A binder for this site on Mycobacterium tryptophanase faces a mixed chemical problem. The helical surface offers a greasy patch of leucine, alanine and methionine, bordered by arginine and glutamate. Covering the patch means also accommodating those charges, which are costly to take out of water without a partner.

Target sequence: MIDPPFISDADMAWSLIDAIKPCLTDYERTVAFVELGCGDGYLVIQRILTALVSTPSALPMAILAKLSRWLNGYAGSPEEPQLRMMLALICLRRCEARSRND

Starting nanobody: EVQLVESGGGLVQPGGSLRLSCAASGRTDNIDLMAWYRQAPGKGRELVAGISNAGPTYYADSVKGRFTISRDNAKNTLYLQMNSLRPEDTAVYYCVAVELPLYGSTGELLGAEVYWGQGTLVTVSS

The predicted pose of the binder on its target:
């Protein structure tokens, strides 16, 4: 079975920054750009996901789907179980941000 | 379609314990996370604890060390053991199941669902 195209850490990090940039300070955006320039896209992703788990905020569904595809590149890695948990929690936080009752 | 049915709520004194259960039925094969939410009177819903199908768990700081989430995959049942209960734990507790978004080969959205139970009331009062 041929898997979907691999999504790089840099591509995923950029998509996340673009999706949440209205909520970022100038300092936070600058730090993210420096980390991306240093090749540390995974650190950017991890930091953003950790923040999203901690607060009720909404990501577009398309971004959540892209994150799910990006996680395929971590299949079998020791990081994958925790990353998948964080993604599922972010989906729930999205529901909190939209409504008290669905 | 997934159905979730909670049980085990009730009245308990401060310091007491309760165990909540949530039986899941229907098409449960694609569920990535099950969780407990609670809603206190006059407040929004609050994520309490979660457990992923891959194993990791999550606890809100307010319940860490007092509540334990667990899952029996053979029975499709989610549990929340609540110890050292406090009056601020009074709320309706909801079982929740999450199916993460998947895209098909043509880019169409195939799934992205959150399912809610009916809730079970927990009252912590002397």
């Amino acid at each position: 079975m041929i898997d979907p195209p691999f999504i790089s850490d840099a591509d995923m990090a950029w998509s996340l920054i673009d999706a949440i940039k209205p909520c970022l300070t100038d300092y936070e955006r600058t730090v993210a750009f420096v980390e991306l320039g240093c090749g540390d896209g995974y650190l950017v992703i991890q930091r953003i996901l950790t923040a999203l788990v901690s607060t009720p905020s909404a990501l577009p569904m398309a971004i959540l789907a892209k994150l799910s595809r990006w996680l395929n590149g971590y299949a079998g890695s020791p990081e994958e179980p925790q990353l998948r948990m964080m993604l599922a929690l972010i989906c729930l936080r999205r529901c909190e941000a939209r409504s008290r009752n669905d | 379609e997934v159905q979730l049915v909670e049980s085990g709520g009730g009245l308990v004194q401060p310091g007491g314990s309760l165990r909540l259960s949530c039986a899941a039925s229907g098409r449960t094969d694609n569920i990535d996370l099950m969780a407990w939410y609670r809603q206190a009177p006059g407040k929004g819903r609050e994520l309490v604890a979660g457990i992923s199908n891959a194993g990791p768990t999550y606890y809100a700081d307010s319940v860490k060390g007092r509540f334990t989430i667990s899952r029996d995959n053979a029975k499709n049942t989610l549990y929340l053991q609540m110890n050292s209960l406090r009056p601020e734990d009074t709320a309706v507790y909801y079982c929740v199941a999450v199916e993460l978004p998947l895209y098909g080969s043509t880019g169409e959205l195939l799934g992205a669902e959150v399912y809610w139970g009916q809730g079970t009331l927990v009252t912590v009062s002397s």

The complexes here are models, and every binding outcome is a prediction drawn from them rather than a measurement. Numbering runs sequentially along each chain, not by an antibody scheme. All changes are to the binder, and each variant is compared with the current lead, initially the starting nanobody.

## Variant 1: S52I+Y58N

Q: In CDR2, S52 rests on target M85, while Y58 lies against target V53 and L89 and hydrogen-bonds to R93. What does S52I+Y58N do?

A: Predicted affinity decreases, and no reliable binding geometry emerges. Losing the aromatic ring may matter, but either change could be responsible.

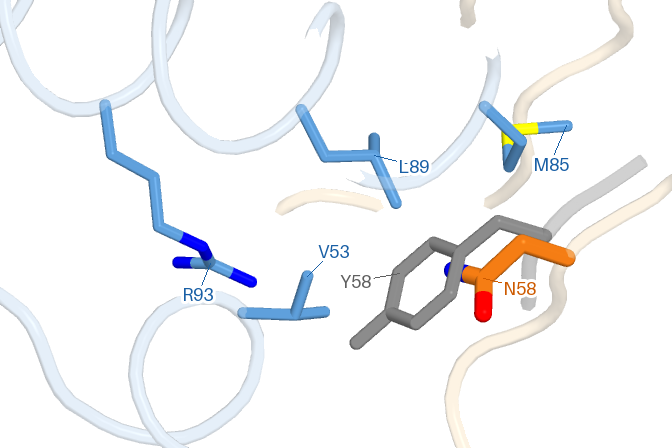
Y58N, with the old side chain gray, the new one orange, and target V53, M85, L89 and R93 blue. Dashes in these pictures mark polar contacts in a single prediction; the description keeps to bonds found in a majority of the models.

## Variant 2: I51F+Y58K

Q: I51 has no stable target contact, whereas Y58 meets target V53, L89 and R93. How does I51F+Y58K fare?

A: Again predicted affinity decreases, with the binder's placement uncertain. Lysine near target R93 could be repelled, though phenylalanine might also disturb the loop.

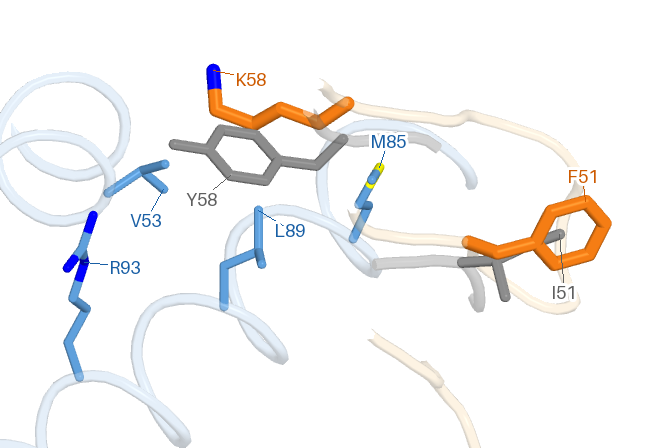
I51F+Y58K with target V53, M85, L89 and R93.

## Variant 3: G50D

Q: G50 in CDR2 makes no consistent contact. What happens with G50D?

A: Predicted affinity decreases sharply. No dependable complex results, but aspartate plausibly forces bulk and charge toward the target's nonpolar M85 and L89.

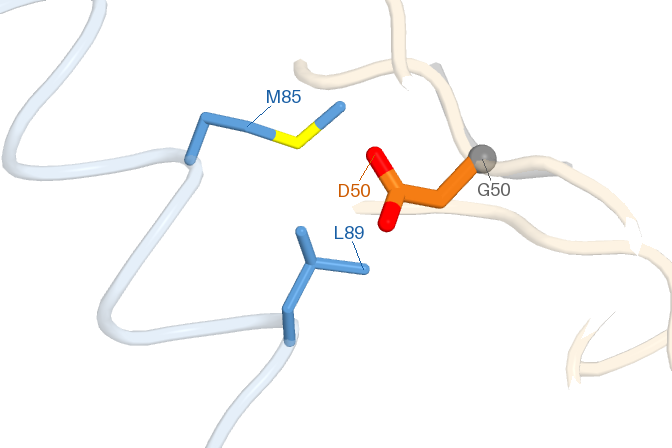
G50D overlaid on the earlier pose, with target M85 and L89.

## Variant 4: S52R+L100I

Q: S52 touches target M85, and L100 in CDR3 sits against target R84, L87 and A88. What about S52R+L100I?

A: A large decrease in predicted affinity follows, leaving the geometry unresolved. Arginine's size or isoleucine's different branching could spoil the fit.

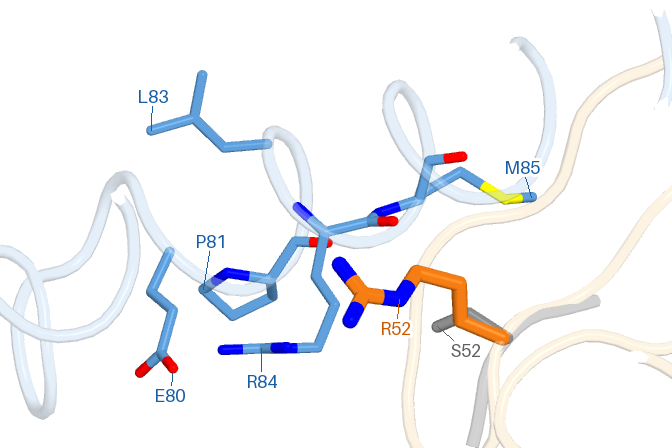
S52R overlaid on the earlier pose, near target P81, R84 and M85.

## Variant 5: L33I

Q: L33 in CDR1 contacts target A88 and L89. Does L33I make a difference?

A: Predicted affinity decreases, and the model cannot place the binder reliably. These side chains are isomers, so shape is the likely cause: isoleucine branches closer to the backbone.

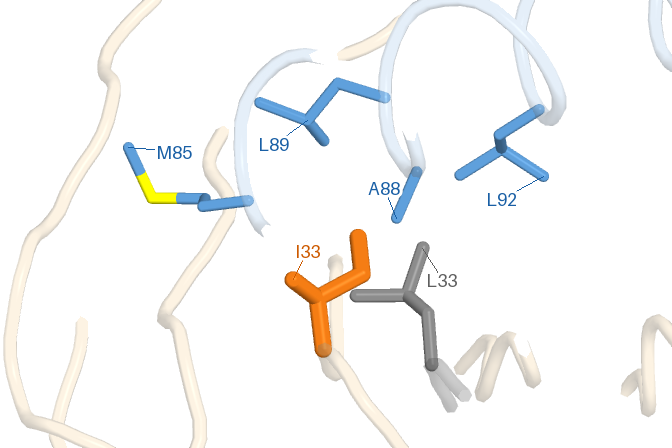
L33I beside target M85, A88, L89 and L92.

## Variant 6: A54G+L102F

Q: A54 in CDR2 leans on target P81, while L102 in CDR3 has no regular partner. What comes of A54G+L102F?

A: Predicted affinity increases, making this the current lead. G54 only grazes P81, and F102 finds no stable contact. Elsewhere, binder D32 forms a salt bridge with target R84, V98 reaches target A88, and P101 gains a backbone hydrogen bond with target S68, although L109 leaves target M61. The benefit may be indirect, through resettled loops.

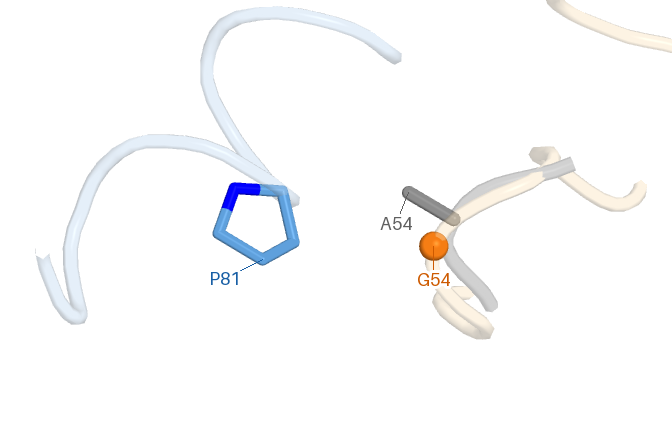
A54G beside target P81.

## Variant 7: P56L

Q: P56 in CDR2 covers target P81 and M85. How does P56L compare?

A: Predicted affinity is essentially unchanged, and proline stays. Leucine touches target P81 and Q82 while binder L33 picks up M85, apparently an even trade.

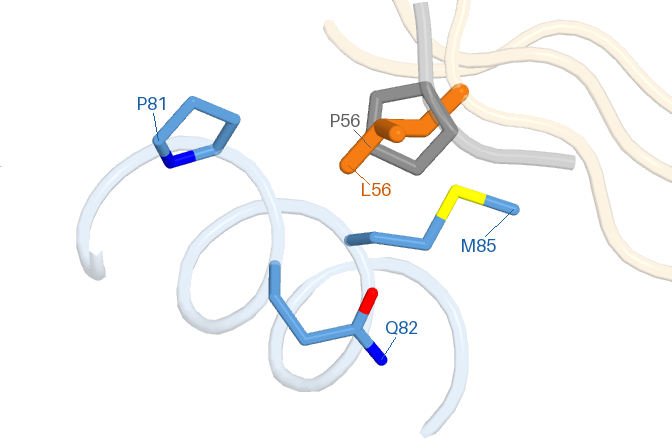
P56L with target P81, Q82 and M85.

## Variant 8: S52R+Y103K

Q: S52 meets target M85, and Y103 in CDR3 meets target A65 and R69. What does S52R+Y103K bring?

A: It brings a decrease in predicted affinity. R52 reaches target R84, M85 and A88, but K103 has no lasting contact. The binder shifts, losing its salt bridge to R84 and V98's contacts with target A88 and C91. Added positive charge may suit this arginine-rich surface poorly.

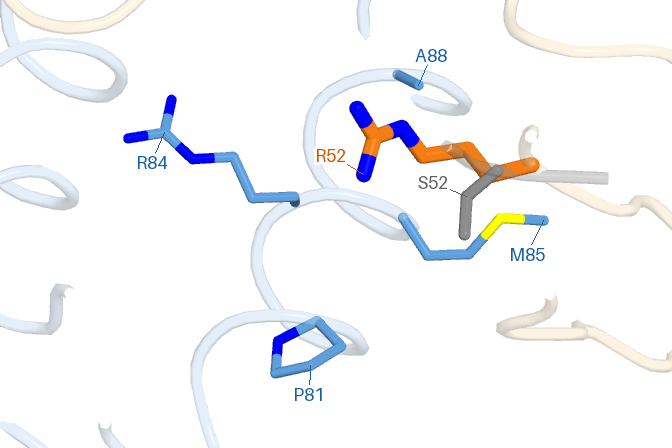
S52R with target P81, R84, M85 and A88.

## Variant 9: V98D+Y103F

Q: V98 in CDR3 nestles against target A88, C91 and L92, and Y103 against target A65 and R69. What follows from V98D+Y103F?

A: Predicted affinity decreases. In a shifted complex, D98 keeps only L92, while F103 meets target L64, A65 and S68. Binder Y37 loses target E96, and the R84 salt bridge disappears. A carboxylate on nonpolar ground is a plausible cause.

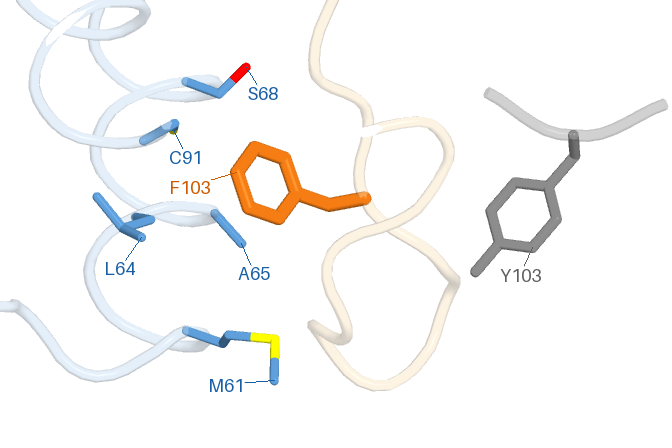
Y103F near target L64, A65 and S68, with the old binder overlaid on the new pose.

## Variant 10: L100M

Q: L100 now rests on target L87 and A88. What is the effect of L100M?

A: Predicted affinity holds about level, so leucine remains. Methionine keeps both contacts and adds target C91, perhaps offsetting lost polar links to target R84 and S68.

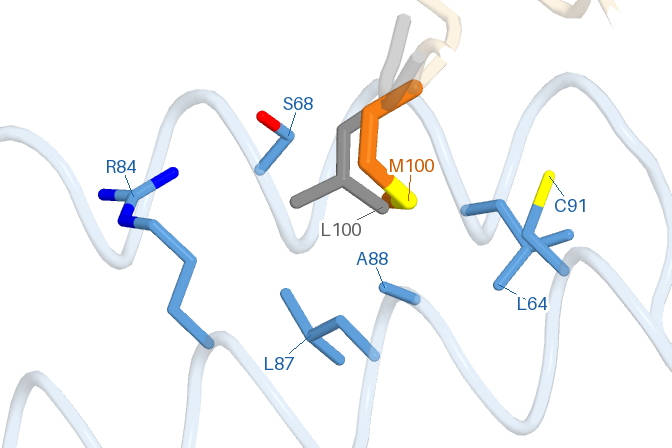
L100M near target L87, A88 and C91.

## Variant 11: P56T+Y103F

Q: With P56 on target P81 and M85, and Y103 on target A65 and R69, how does P56T+Y103F perform?

A: Predicted affinity decreases. T56 retains only M85 and F103 only A65. Proline's rigidity or tyrosine's hydroxyl may have supported the missing contacts.

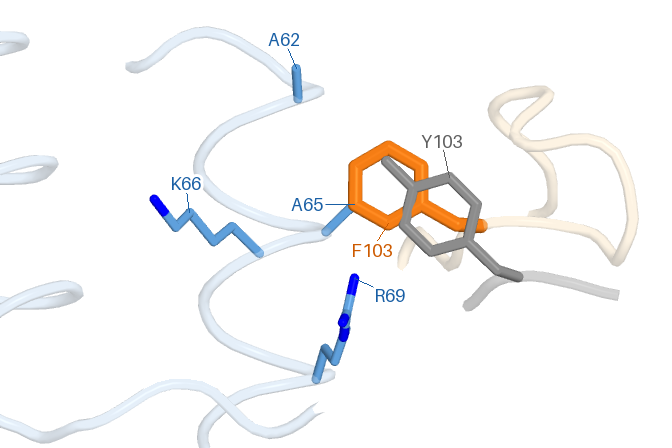
Y103F with target A62, A65, K66 and R69.

## Variant 12: L33H+L100M

Q: L33 touches target A88, L89 and L92, and L100 touches target L87 and A88. Where does L33H+L100M land?

A: Predicted affinity decreases steeply, with no trustworthy arrangement. Since L100M alone is roughly neutral, suspicion falls on polar histidine facing the greasy patch.

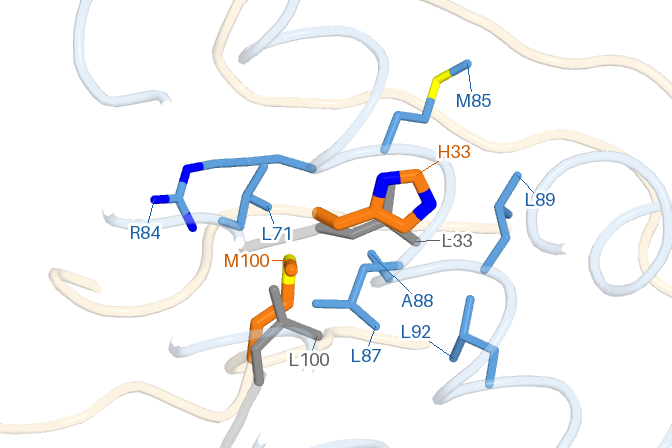
L33H+L100M near target L87, A88, L89 and L92.

## Variant 13: L33M+P101Y

Q: L33 contacts target A88, L89 and L92. P101 in CDR3 contacts target M61, L64 and A65, with a backbone hydrogen bond to S68. What about L33M+P101Y?

A: Predicted affinity increases, and both changes join the current lead. M33 keeps A88 and L89, while Y101 has no steady partner. The binder shifts, bringing L100, F102 and E108 onto target C91, L87 and A65 respectively, but giving up the R84 salt bridge. Removing proline may let CDR3 repack, though neither change is tested alone.

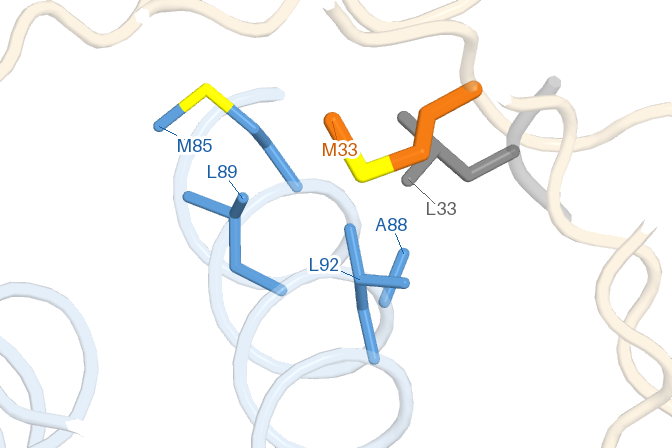
L33M with target M85, A88, L89 and L92.

## Variant 14: L100D

Q: L100 lies against target L87, A88 and C91. How does L100D fare?

A: The decrease in predicted affinity is large, and no convincing complex forms. Aspartate would probably have to shed water among nonpolar neighbors that offer little in return.

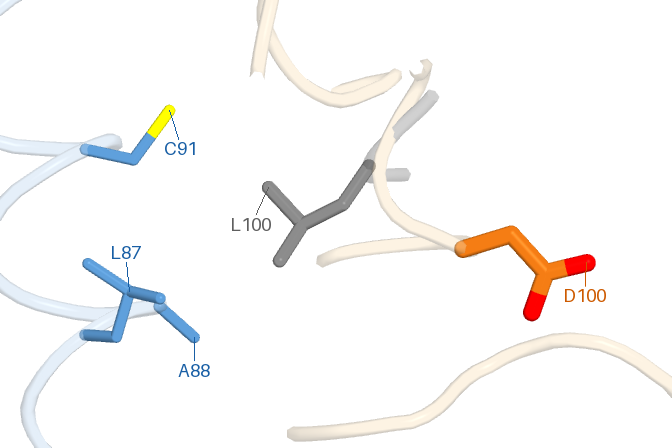
L100D with target L87, A88 and C91.

## Variant 15: A112Y

Q: A112 in CDR3 just brushes target C91. What does A112Y do?

A: Predicted affinity increases, and this becomes the current lead. Tyrosine spans target M61, C91 and R94 and hydrogen-bonds to R94, while binder L109 releases M61. The ring likely fills space that alanine leaves empty.

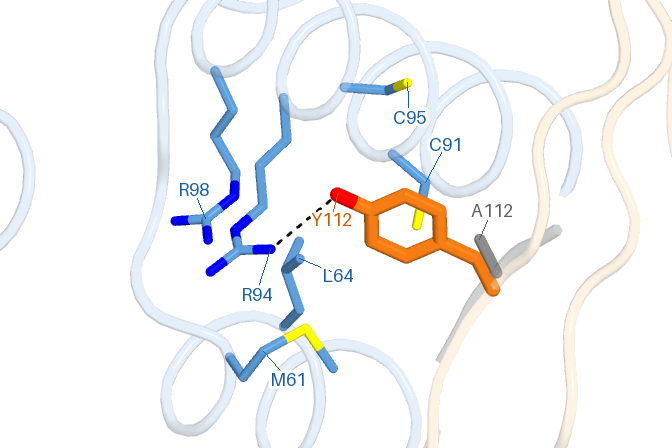
A112Y near target M61, C91 and R94.

## Variant 16: T57F+L100F

Q: T57 in CDR2 skims target M85, and L100 contacts target L87, A88 and C91. What happens with T57F+L100F?

A: Predicted affinity decreases greatly, and the binding geometry is unclear. Either new ring could be too bulky for its position.

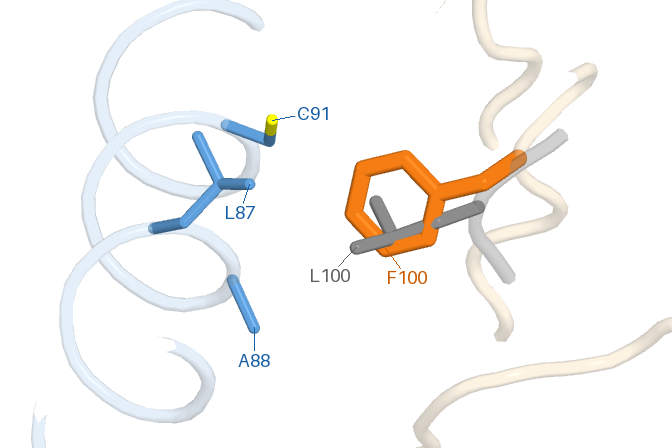
L100F with target L87, A88 and C91.

## Variant 17: F102L+L109G

Q: In CDR3, F102 rests on target L87, while L109 touches target L64 and has a backbone hydrogen bond with S68. How does F102L+L109G compare?

A: Predicted affinity hardly moves, and the current lead stands. L102 and G109 merely graze target S68 and A65 respectively. Binder L110 moves onto target L64, A65 and S68, which may compensate.

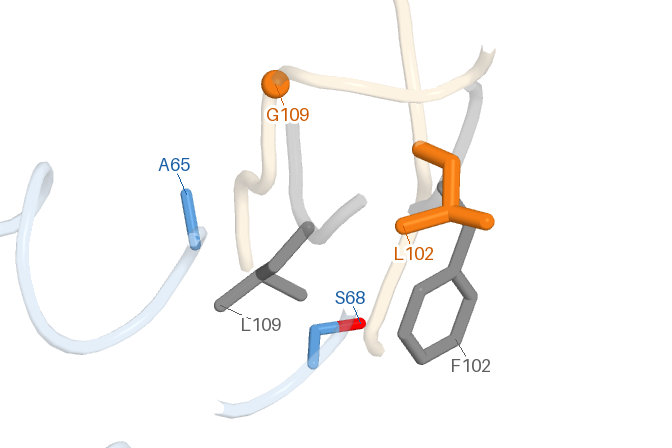
F102L+L109G near target A65 and S68, with the old binder overlaid on the new pose.

## What this target wants

The best design carries L33M+A54G+P101Y+L102F+A112Y, and its predicted affinity is far above that of the start.

Final sequence: EVQLVESGGGLVQPGGSLRLSCAASGRTDNIDMMAWYRQAPGKGRELVAGISNGGPTYYADSVKGRFTISRDNAKNTLYLQMNSLRPEDTAVYYCVAVELYFYGSTGELLGYEVYWGQGTLVTVSS

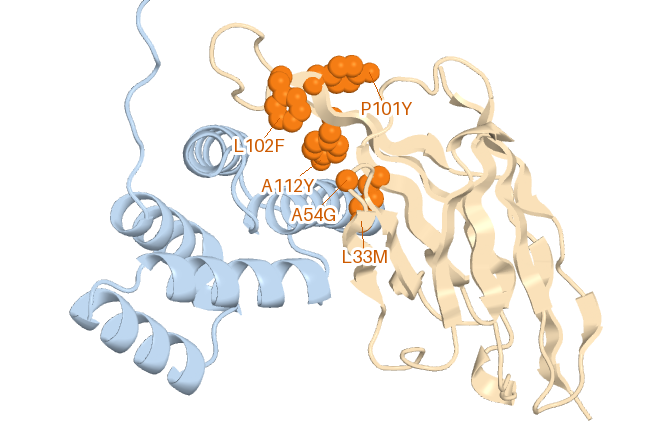
The final complex, with the target pale blue, the binder pale orange and the changed side chains as orange spheres.

The predictions favor a well-fitted nonpolar center over target M85, L87, A88, L89, C91 and L92. That means leucine or methionine at binder positions 33 and 100, supported by V96, V98 and V114. Tyrosines suit the border: Y112 and framework Y37 combine packing with hydrogen bonds to target R94 and E96 respectively, while Y58 covers target V53, M85 and L89. Binder positions 102 and 109 appear more forgiving.

The predictions disfavor aspartate at 50 or 100, isoleucine at 33, and probably histidine there too. Paired changes also suggest caution with charge at 52, 58, 98 or 103, and with aromatic bulk at 57 or 100. They favor keeping the center uncharged and extending contact at its edge, as Y112 does.